# Point mutations in a minibinder against GloB

The target was GloB, a beta-lactamase domain-containing protein from the TACK group of archaea. The binding site lay mainly on loops and helices near the C-terminal end of the sequence used, and presented a mix of aromatic, aliphatic and charged side chains.

Target sequence: MEFMQIIVGNMKNFTYIVGDSKTRNGFIIDPSYDIDKVITAVRKLDLNIKYIFNTHSHWDHTIGNKEAVQRTGGQICAHSSAPTNKDRSLKDKEVIKLDALTLRIMHTPGHTPDGICYLLSDKTDTKKNYLFTGDTLFVGGCGRTDLPGGKDEDLFKSFQKIMKLDDHVKICPGHDYGSRLISSIRYEKRHNSYLQFENKEEFKTVMRTANR

The starting design was a 68-residue minibinder that faced this site with three strands and a helix.

Starting sequence: MRIKPGMEVRLIKRKGQRLLLLVEVPPVPGESMEEKAKRQRKTAKFVDREVKRILGNPDLEIFIIVVS

Predicted complex (target, then binder):
Amino acid sequence: MEFMQIIVGNMKNFTYIVGDSKTRNGFIIDPSYDIDKVITAVRKLDLNIKYIFNTHSHWDHTIGNKEAVQRTGGQICAHSSAPTNKDRSLKDKEVIKLDALTLRIMHTPGHTPDGICYLLSDKTDTKKNYLFTGDTLFVGGCGRTDLPGGKDEDLFKSFQKIMKLDDHVKICPGHDYGSRLISSIRYEKRHNSYLQFENKEEFKTVMRTANR
Amino acid sequence: MRIKPGMEVRLIKRKGQRLLLLVEVPPVPGESMEEKAKRQRKTAKFVDREVKRILGNPDLEIFIIVVS
């Protein structure tokens, strides 16, 4: 599996490039600022981009969509509720196969109503499991819920879904806000303060104060 | 509880050796989101160390949410 995490823009977004090592078919997650840097990386990896996945509809995660389509021919995919101009609407539990790669769609609203975590697996390497969390979950943090469409109780429920994943699954966040670039379910369950709540009312109370 | 001027520390929850703390500190004008995240991580490390020292218990497992 080809995998590249690229820091882009002044908001320290992560754009991800993933590809099948045999077929060279791949995808981009959250094309953002600095699209020339991303396209240069796609070409260096010799990838044929089939899909452009958005974790959510915020501008800093979608600003590169049009140019990415123009320069790669990939299809824009986002949750059915996203206001983003998209070629394919995604639903919870949907499965997308790209050769040896499989993406499982997890609808994880809270930061936005349209938030998705993409669960990647690779048939050729069962140890390579990645969760692209966008702004739902960061390394050591979480997305804010006080912007339009944000909901604390939805984010809490989404965290319960994420915490049921296998401990070895890697967490690939939407921004470089943490102490490490990539984390794991095990590490975040153990160390992320926002995952320590037993009920949604405790979570809601803290989120109202934290404003993030 | 106040550990230093401008820092308010509140206990949200205690379950045995596990503490969840909310720490309120003043905002820093003009700070980027990355700079804020880094400052909050440093604040959390400082609070963790000081609470263990003040309570005389290095075995506490402390979870900290910093608000600014």
């Amino acid at each position: 599996m080809e995998f590249m995490q690229i820091i882009v823009g002044n908001m320290k977004n992560f754009t991800y490039i993933v590809g099948d090592s045999k077929t060279r078919n791949g995808f981009i997650i959250d094309p953002s600022y600095d699209i020339d840097k991303v396209i240069t990386a796609v070409r260096k990896l010799d990838l044929n981009i089939k899909y452009i996945f958005n974790t959510h509809s915020h501008w800093d995660h979608t600003i590169g969509n049009k140019e990415a389509v123009q320069r790669t021919g990939g299809q824009i995919c986002a949750h059915s509720s996203a206001p983003t101009n998209k070629d394919r609407s995604l639903k919870d539990k949907e499965v997308i196969k790209l050769d040896a790669l499989t993406l499982r769609i997890m609808h994880t609203p809270g930061h936005t109503p349209d938030g998705i975590c993409y669960l990647l697996s690779d048939k050729t390497d069962t140890k390579k499991n990645y969760l692209f969390t966008g702004d739902t979950l960061f390394v050591g943090g979480c997305g804010r819920t006080d912007l339009p469409g944000g909901k604390d109780e939805d984010l809490f429920k989404s965290f319960q879904k994420i915490m049921k994943l296998d401990d070895h699954v890697k967490i690939c966040p939407g921004h470089d806000y943490g102490s490490r670039l990539i984390s794991s379910i095990r590490y975040e369950k153990r160390h992320n303060s926002y995952l320590q709540f037993e009920n949604k009312e405790e979570f809601k109370t803290v989120m109202r104060t934290a404003n993030r | 509880m106040r550990i230093k001027p401008g820092m308010e520390v509140r206990l949200i929850k205690r379950k045995g050796q596990r503490l969840l703390l909310l720490v309120e500190v003043p905002p820093v004008p003009g700070e980027s989101m990355e700079e804020k995240a880094k400052r909050q991580r440093k604040t959390a490390k400082f609070v963790d160390r000081e609470v263990k020292r003040i309570l005389g218990n290095p075995d506490l497992e402390i979870f900290i949410i910093v608000v600014s």

All structures and binding outcomes here were predicted in silico from a model's assessment of the interface, and none was measured. Each step introduced one mutation into the best design so far, called the reference.

## Step 1: I65K

With I65K, the binder was predicted to hold the target far more loosely. I65, on binder strand 4, had packed against target S193, Y194, F197 and V206, whereas the lysine variant could not be placed reliably. Burying a charge in this largely hydrophobic patch was probably too costly. The starting design remained the reference.

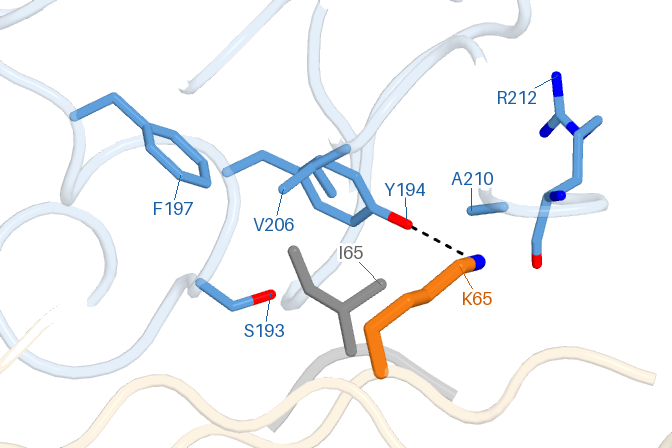
I65K beside target S193, Y194, F197 and V206, with the old side chain in gray, the new one in orange and target residues in blue. These views use one predicted model apiece and draw its polar contacts as dashes; only those that persist from model to model count as bonds in the text.

## Step 2: M33E

The binding prediction for M33E was essentially no change. Methionine at this position on binder helix 1 rested against target Y177, and glutamate did too, perhaps through its methylene groups. The mutation was not kept.

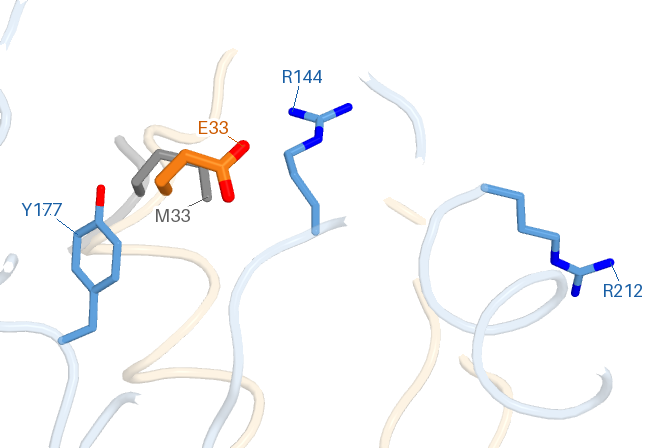
M33E with target R144, Y177 and R212.

## Step 3: M33F

Modelling of M33F suggested poorer binding. Phenylalanine still met target Y177, but binder A37 lost its contact with that ring, and binder R41 no longer lay against target G178 and S179. A rigid ring may have displaced the helix where flexible methionine and glutamate did not. M33 was retained.

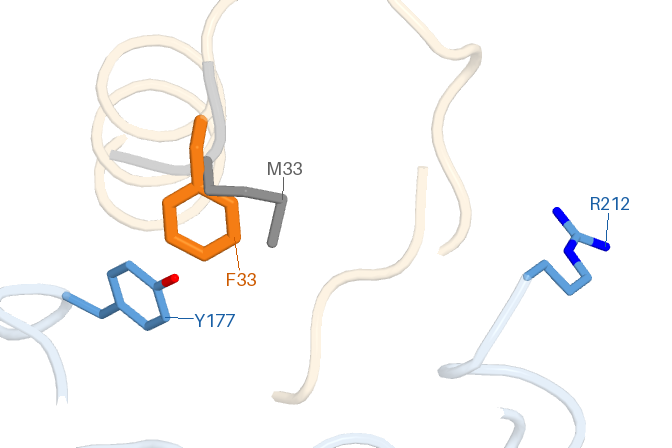
M33F with target Y177 and R212.

## Step 4: R10H

The prediction placed R10H about level with the reference. R10, on binder strand 2, only grazed target T209, and histidine made no consistent contact, so there was apparently little to lose. The reference was unchanged.

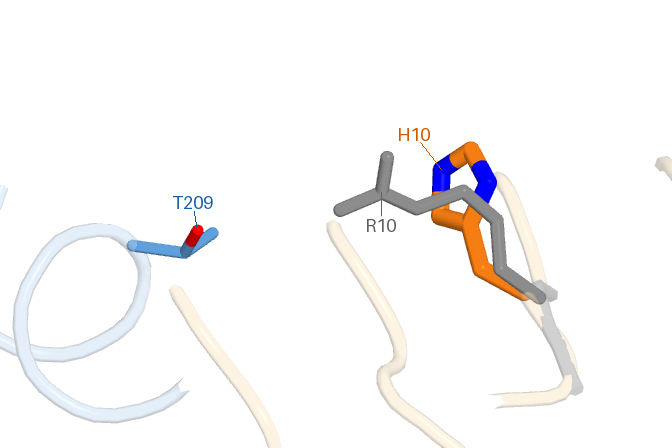
R10H near target T209.

## Step 5: I65N

Under I65N, the interface was expected to become far weaker. The isoleucine's packing against target S193, Y194, F197 and V206 gave way to an uncertain binding mode. Since neutral asparagine fared as poorly as lysine in this respect, the patch appeared to need a nonpolar side chain and not merely an uncharged one. I65 stayed.

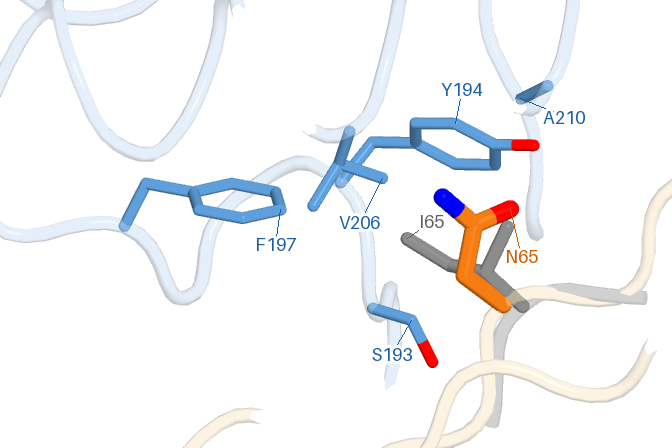
I65N, overlaid on the pose of the reference, with target S193, Y194, F197 and V206.

## Step 6: K13R

Predicted affinity with K13R improved over the reference. K13, on binder strand 2, had packed against target E198 and formed a salt bridge with it. Arginine did both with target E198 and E202, and also hydrogen-bonded to the backbone of target Q196. Elsewhere, binder E24 gained contact with target T209.

The longer reach and multiple donors of the guanidinium group probably let one side chain engage both carboxylates and the backbone. K13R was carried forward in the new reference.

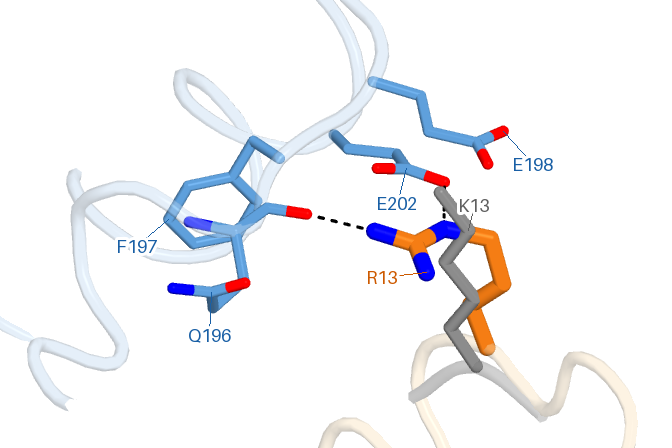
K13R with target Q196, F197, E198 and E202.

## Step 7: L20Y

The L20Y variant was computed to bind more loosely. L20, on binder strand 3, had sat against target F197, whereas tyrosine lay against Q196. Binder I12 gained contact with target E202, but binder R18 lost its hydrogen bond to target Q196, and binder E24 left target T209. The larger, more polar ring seemed a poor fit beside F197, and leucine was kept.

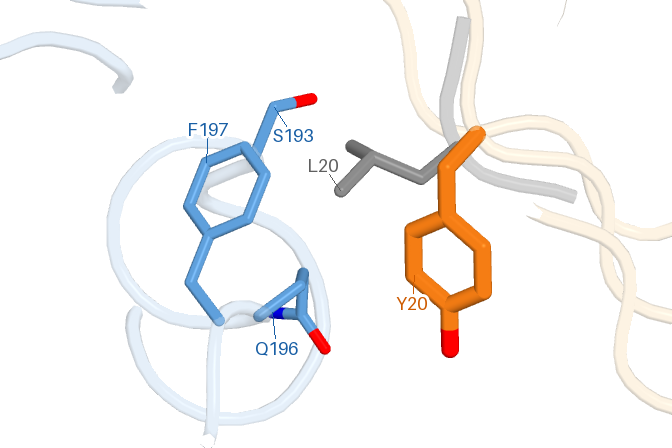
L20Y with target S193, Q196 and F197.

## Step 8: R41T

For R41T, the prediction was a loss in binding. R41, on binder helix 1, had hydrogen-bonded to the backbone of target Y177 and lain along G178 and S179. Threonine made no lasting contact, and binder A37 also came away from Y177.

New contacts at binder I12, L20 and L22 did not compensate, nor did the separation of binder E34 from the like-charged target D176. Threonine was probably too short to tie the helix to this loop, and R41 was retained.

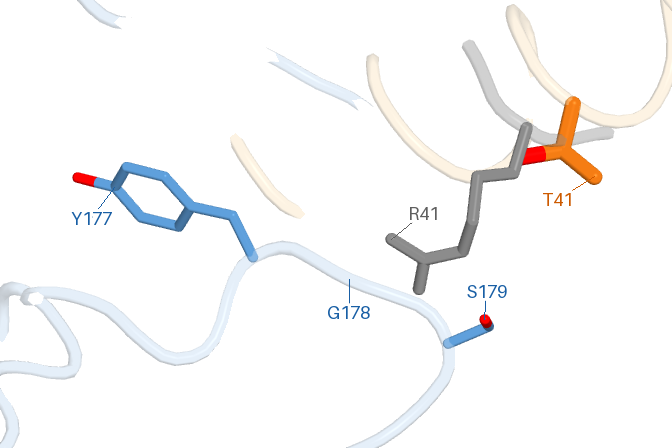
R41T with target Y177, G178 and S179.

## Step 9: R18Y

Modelling of R18Y pointed to much poorer binding. R18, on binder strand 3, had donated a hydrogen bond to target Q196, while tyrosine found no stable partner. Binder E34 also moved away from target D176. These contacts alone hardly explained so large a drop, and the loss of positive charge or the bulk of the ring may have contributed. The mutation was discarded.

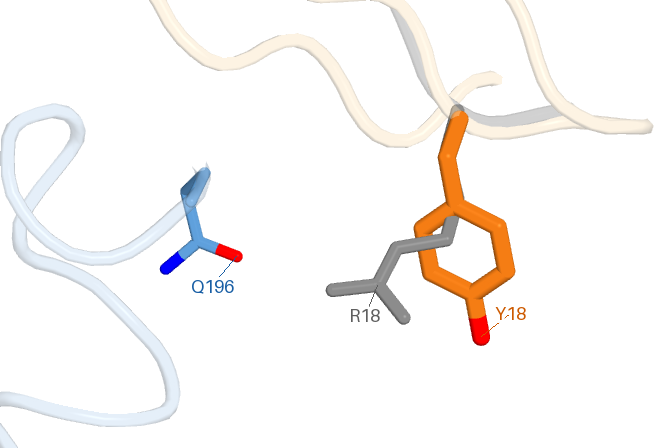
R18Y near target Q196.

## Step 10: Q17N

In predicted binding, Q17N ranked alongside the reference. Neither glutamine nor the shorter asparagine made sustained contact with the target from this binder loop, consistent with a conservative change outside the interface. Q17 remained.

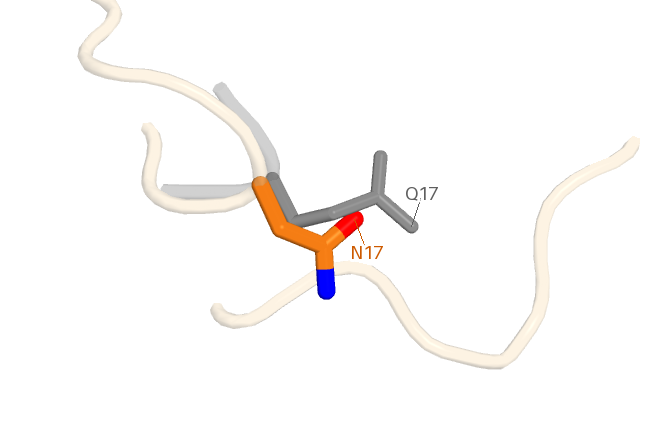
Q17N, with no target residue close enough to be drawn.

## Step 11: E34Y

With E34Y, the modelled interface became stronger. E34, on binder helix 1, had touched target K12 but also sat close to the negatively charged target D176. Tyrosine kept the K12 contact and packed against target D176 and Y177 as well.

The gain plausibly came from relieving charge repulsion, from adding a broad aromatic surface, or from both. E34Y joined K13R in the new reference.

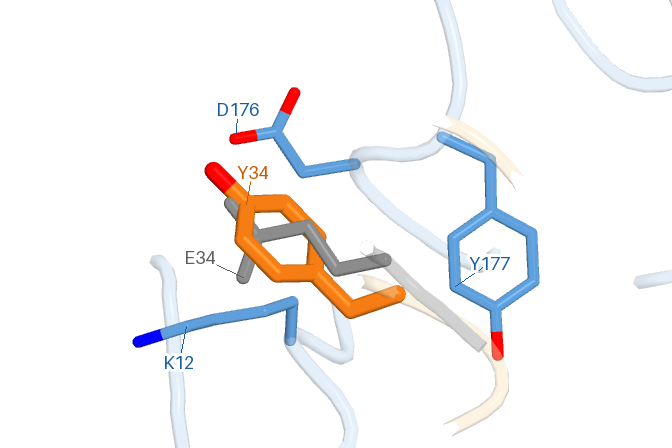
E34Y with target K12, D176 and Y177.

## Step 12: A37L

Computed affinity declined with A37L. Leucine, like alanine, contacted target Y177 from binder helix 1. However, binder Y34 lost its contact with Y177, binder R41 left target G178, and a salt bridge that the reference made between binder E24 and target R212 disappeared. The branched side chain may have crowded its neighbours on the helix, and it was not adopted.

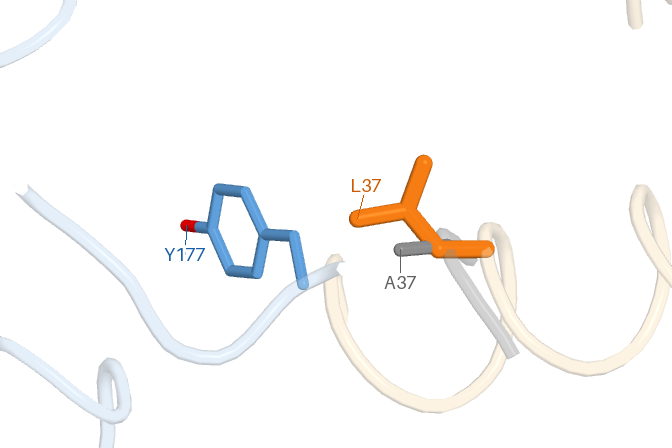
A37L beside target Y177.

## Step 13: E24D

The E24D variant was predicted to bind much like the reference. E24, on binder strand 3, had touched target T209 and paired with target R212, whereas the shorter aspartate held neither contact. These interactions therefore seemed to contribute little, as is common for salt bridges open to solvent. E24 was left in place.

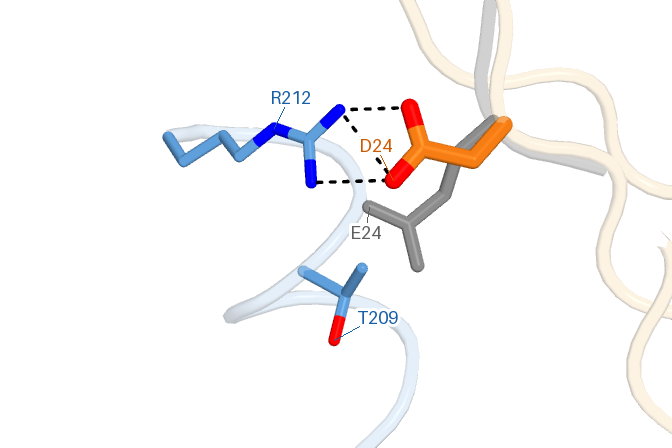
E24D with target T209 and R212.

## Step 14: G6D

The computed result for G6D was no appreciable change in binding. This binder loop position had no regular contact with the target as either glycine or aspartate, which probably explained why the added charge was tolerated. The reference stood.

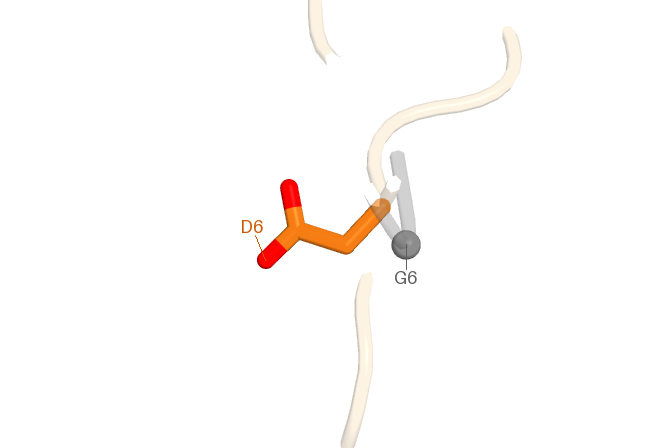
G6D, with no target residue near enough to show.

## Step 15: R18K

Modelling of R18K suggested roughly unchanged binding. Lysine lost the hydrogen bond to target Q196 and made no persistent contact of its own. Tyrosine had lost the same bond, so that loss was unlikely to account for the result of R18Y. A positive charge, a slender flexible chain, or both seemed more important at this position. R18 stayed in the reference.

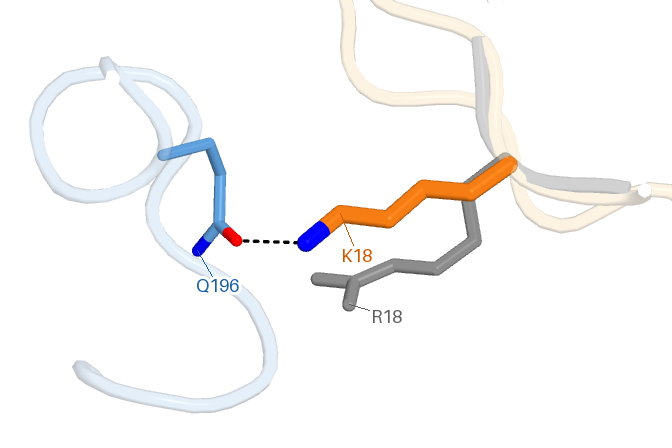
R18K near target Q196.

## Step 16: A37Y

The prediction put A37Y on a par with the reference. Tyrosine preserved the contact with target Y177, reached target F138 and hydrogen-bonded to the backbone of target C142, while binder E24 lost its salt bridge to target R212. The extra contacts brought no evident benefit, and A37 was kept.

Size alone thus could not explain the decline with leucine. A flat ring may have fitted where a branched chain did not, since binder Y34 and R41 kept their contacts this time.

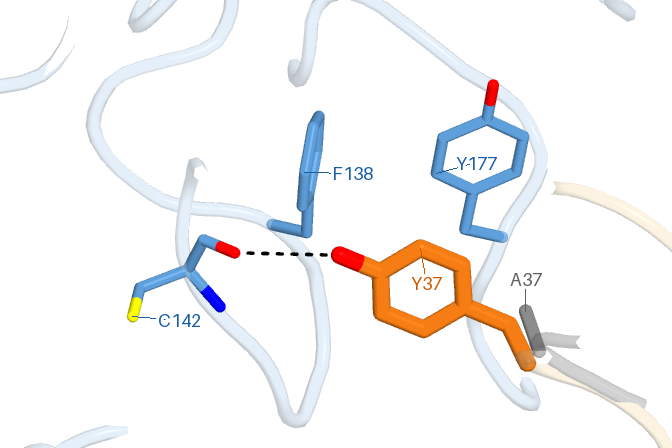
A37Y with target F138, C142 and Y177.

## Step 17: I12E

Under I12E, the interface was predicted to weaken. I12, on binder strand 2, had packed against target E202 and V206, whereas glutamate only brushed V206. The mutation removed hydrophobic packing and probably placed a negative charge unfavorably close to E202. It was not carried forward.

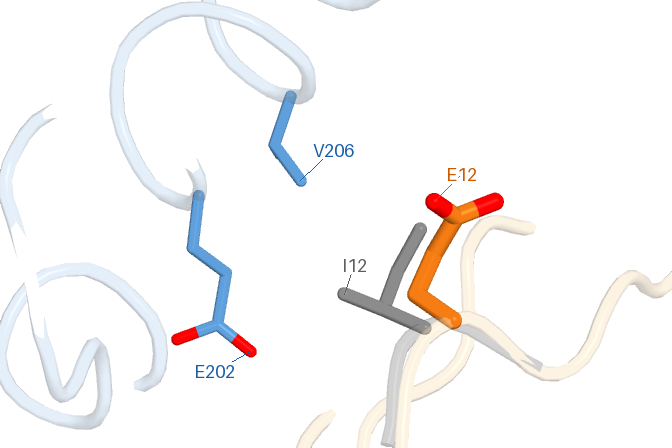
I12E with target E202 and V206.

## Step 18: I64S

Expected affinity with I64S showed no real departure from the reference. Isoleucine and serine at this position on binder strand 4 both hydrogen-bonded to target S193 through their backbone, so the side chain apparently mattered little. I64 was retained.

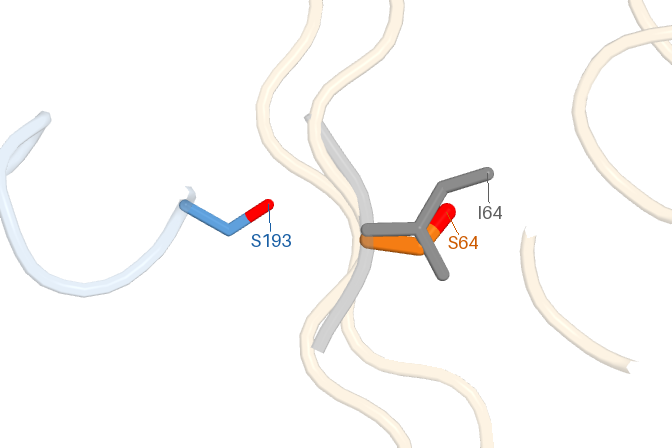
I64S beside target S193.

## Final design: K13R and E34Y

The best design overall carried K13R and E34Y. Its predicted binding was far better than that of the starting design, and its interface was modelled with confidence.

Final sequence: MRIKPGMEVRLIRRKGQRLLLLVEVPPVPGESMYEKAKRQRKTAKFVDREVKRILGNPDLEIFIIVVS

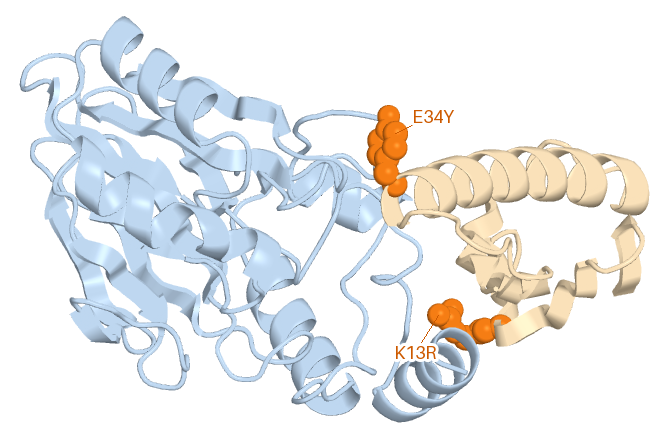
The final complex, with the target in pale blue, the binder in pale orange and the side chains introduced by K13R and E34Y as orange spheres.

## What the predictions favored against GloB

On the binder's strands, the predictions favored aliphatic side chains facing target Y194, F197 and V206. Binder I65 was the most sensitive of these, accepting neither lysine nor asparagine, and I12 and L20 supported it. Binder L22, F63 and V67 also lay in the interface but were not varied.

Near target Q196, E198 and E202, long basic side chains were favored. Arginine at binder position 13 reached both glutamates, and either arginine or lysine served at position 18. Along the target loop from D176 to S179, the preferred binder helix had tyrosine at 34 and arginine at 41, with a flexible residue at 33 and alanine or tyrosine at 37.

The changes to avoid in the binder were polar or charged residues at 65, glutamate at 12 or 34 near the target's own acids, aromatic rings at 18, 20 or 33, leucine at 37, and a short side chain such as threonine at 41. The substitutions tried at binder positions 6, 10, 17, 24 and 64 made little difference to predicted binding.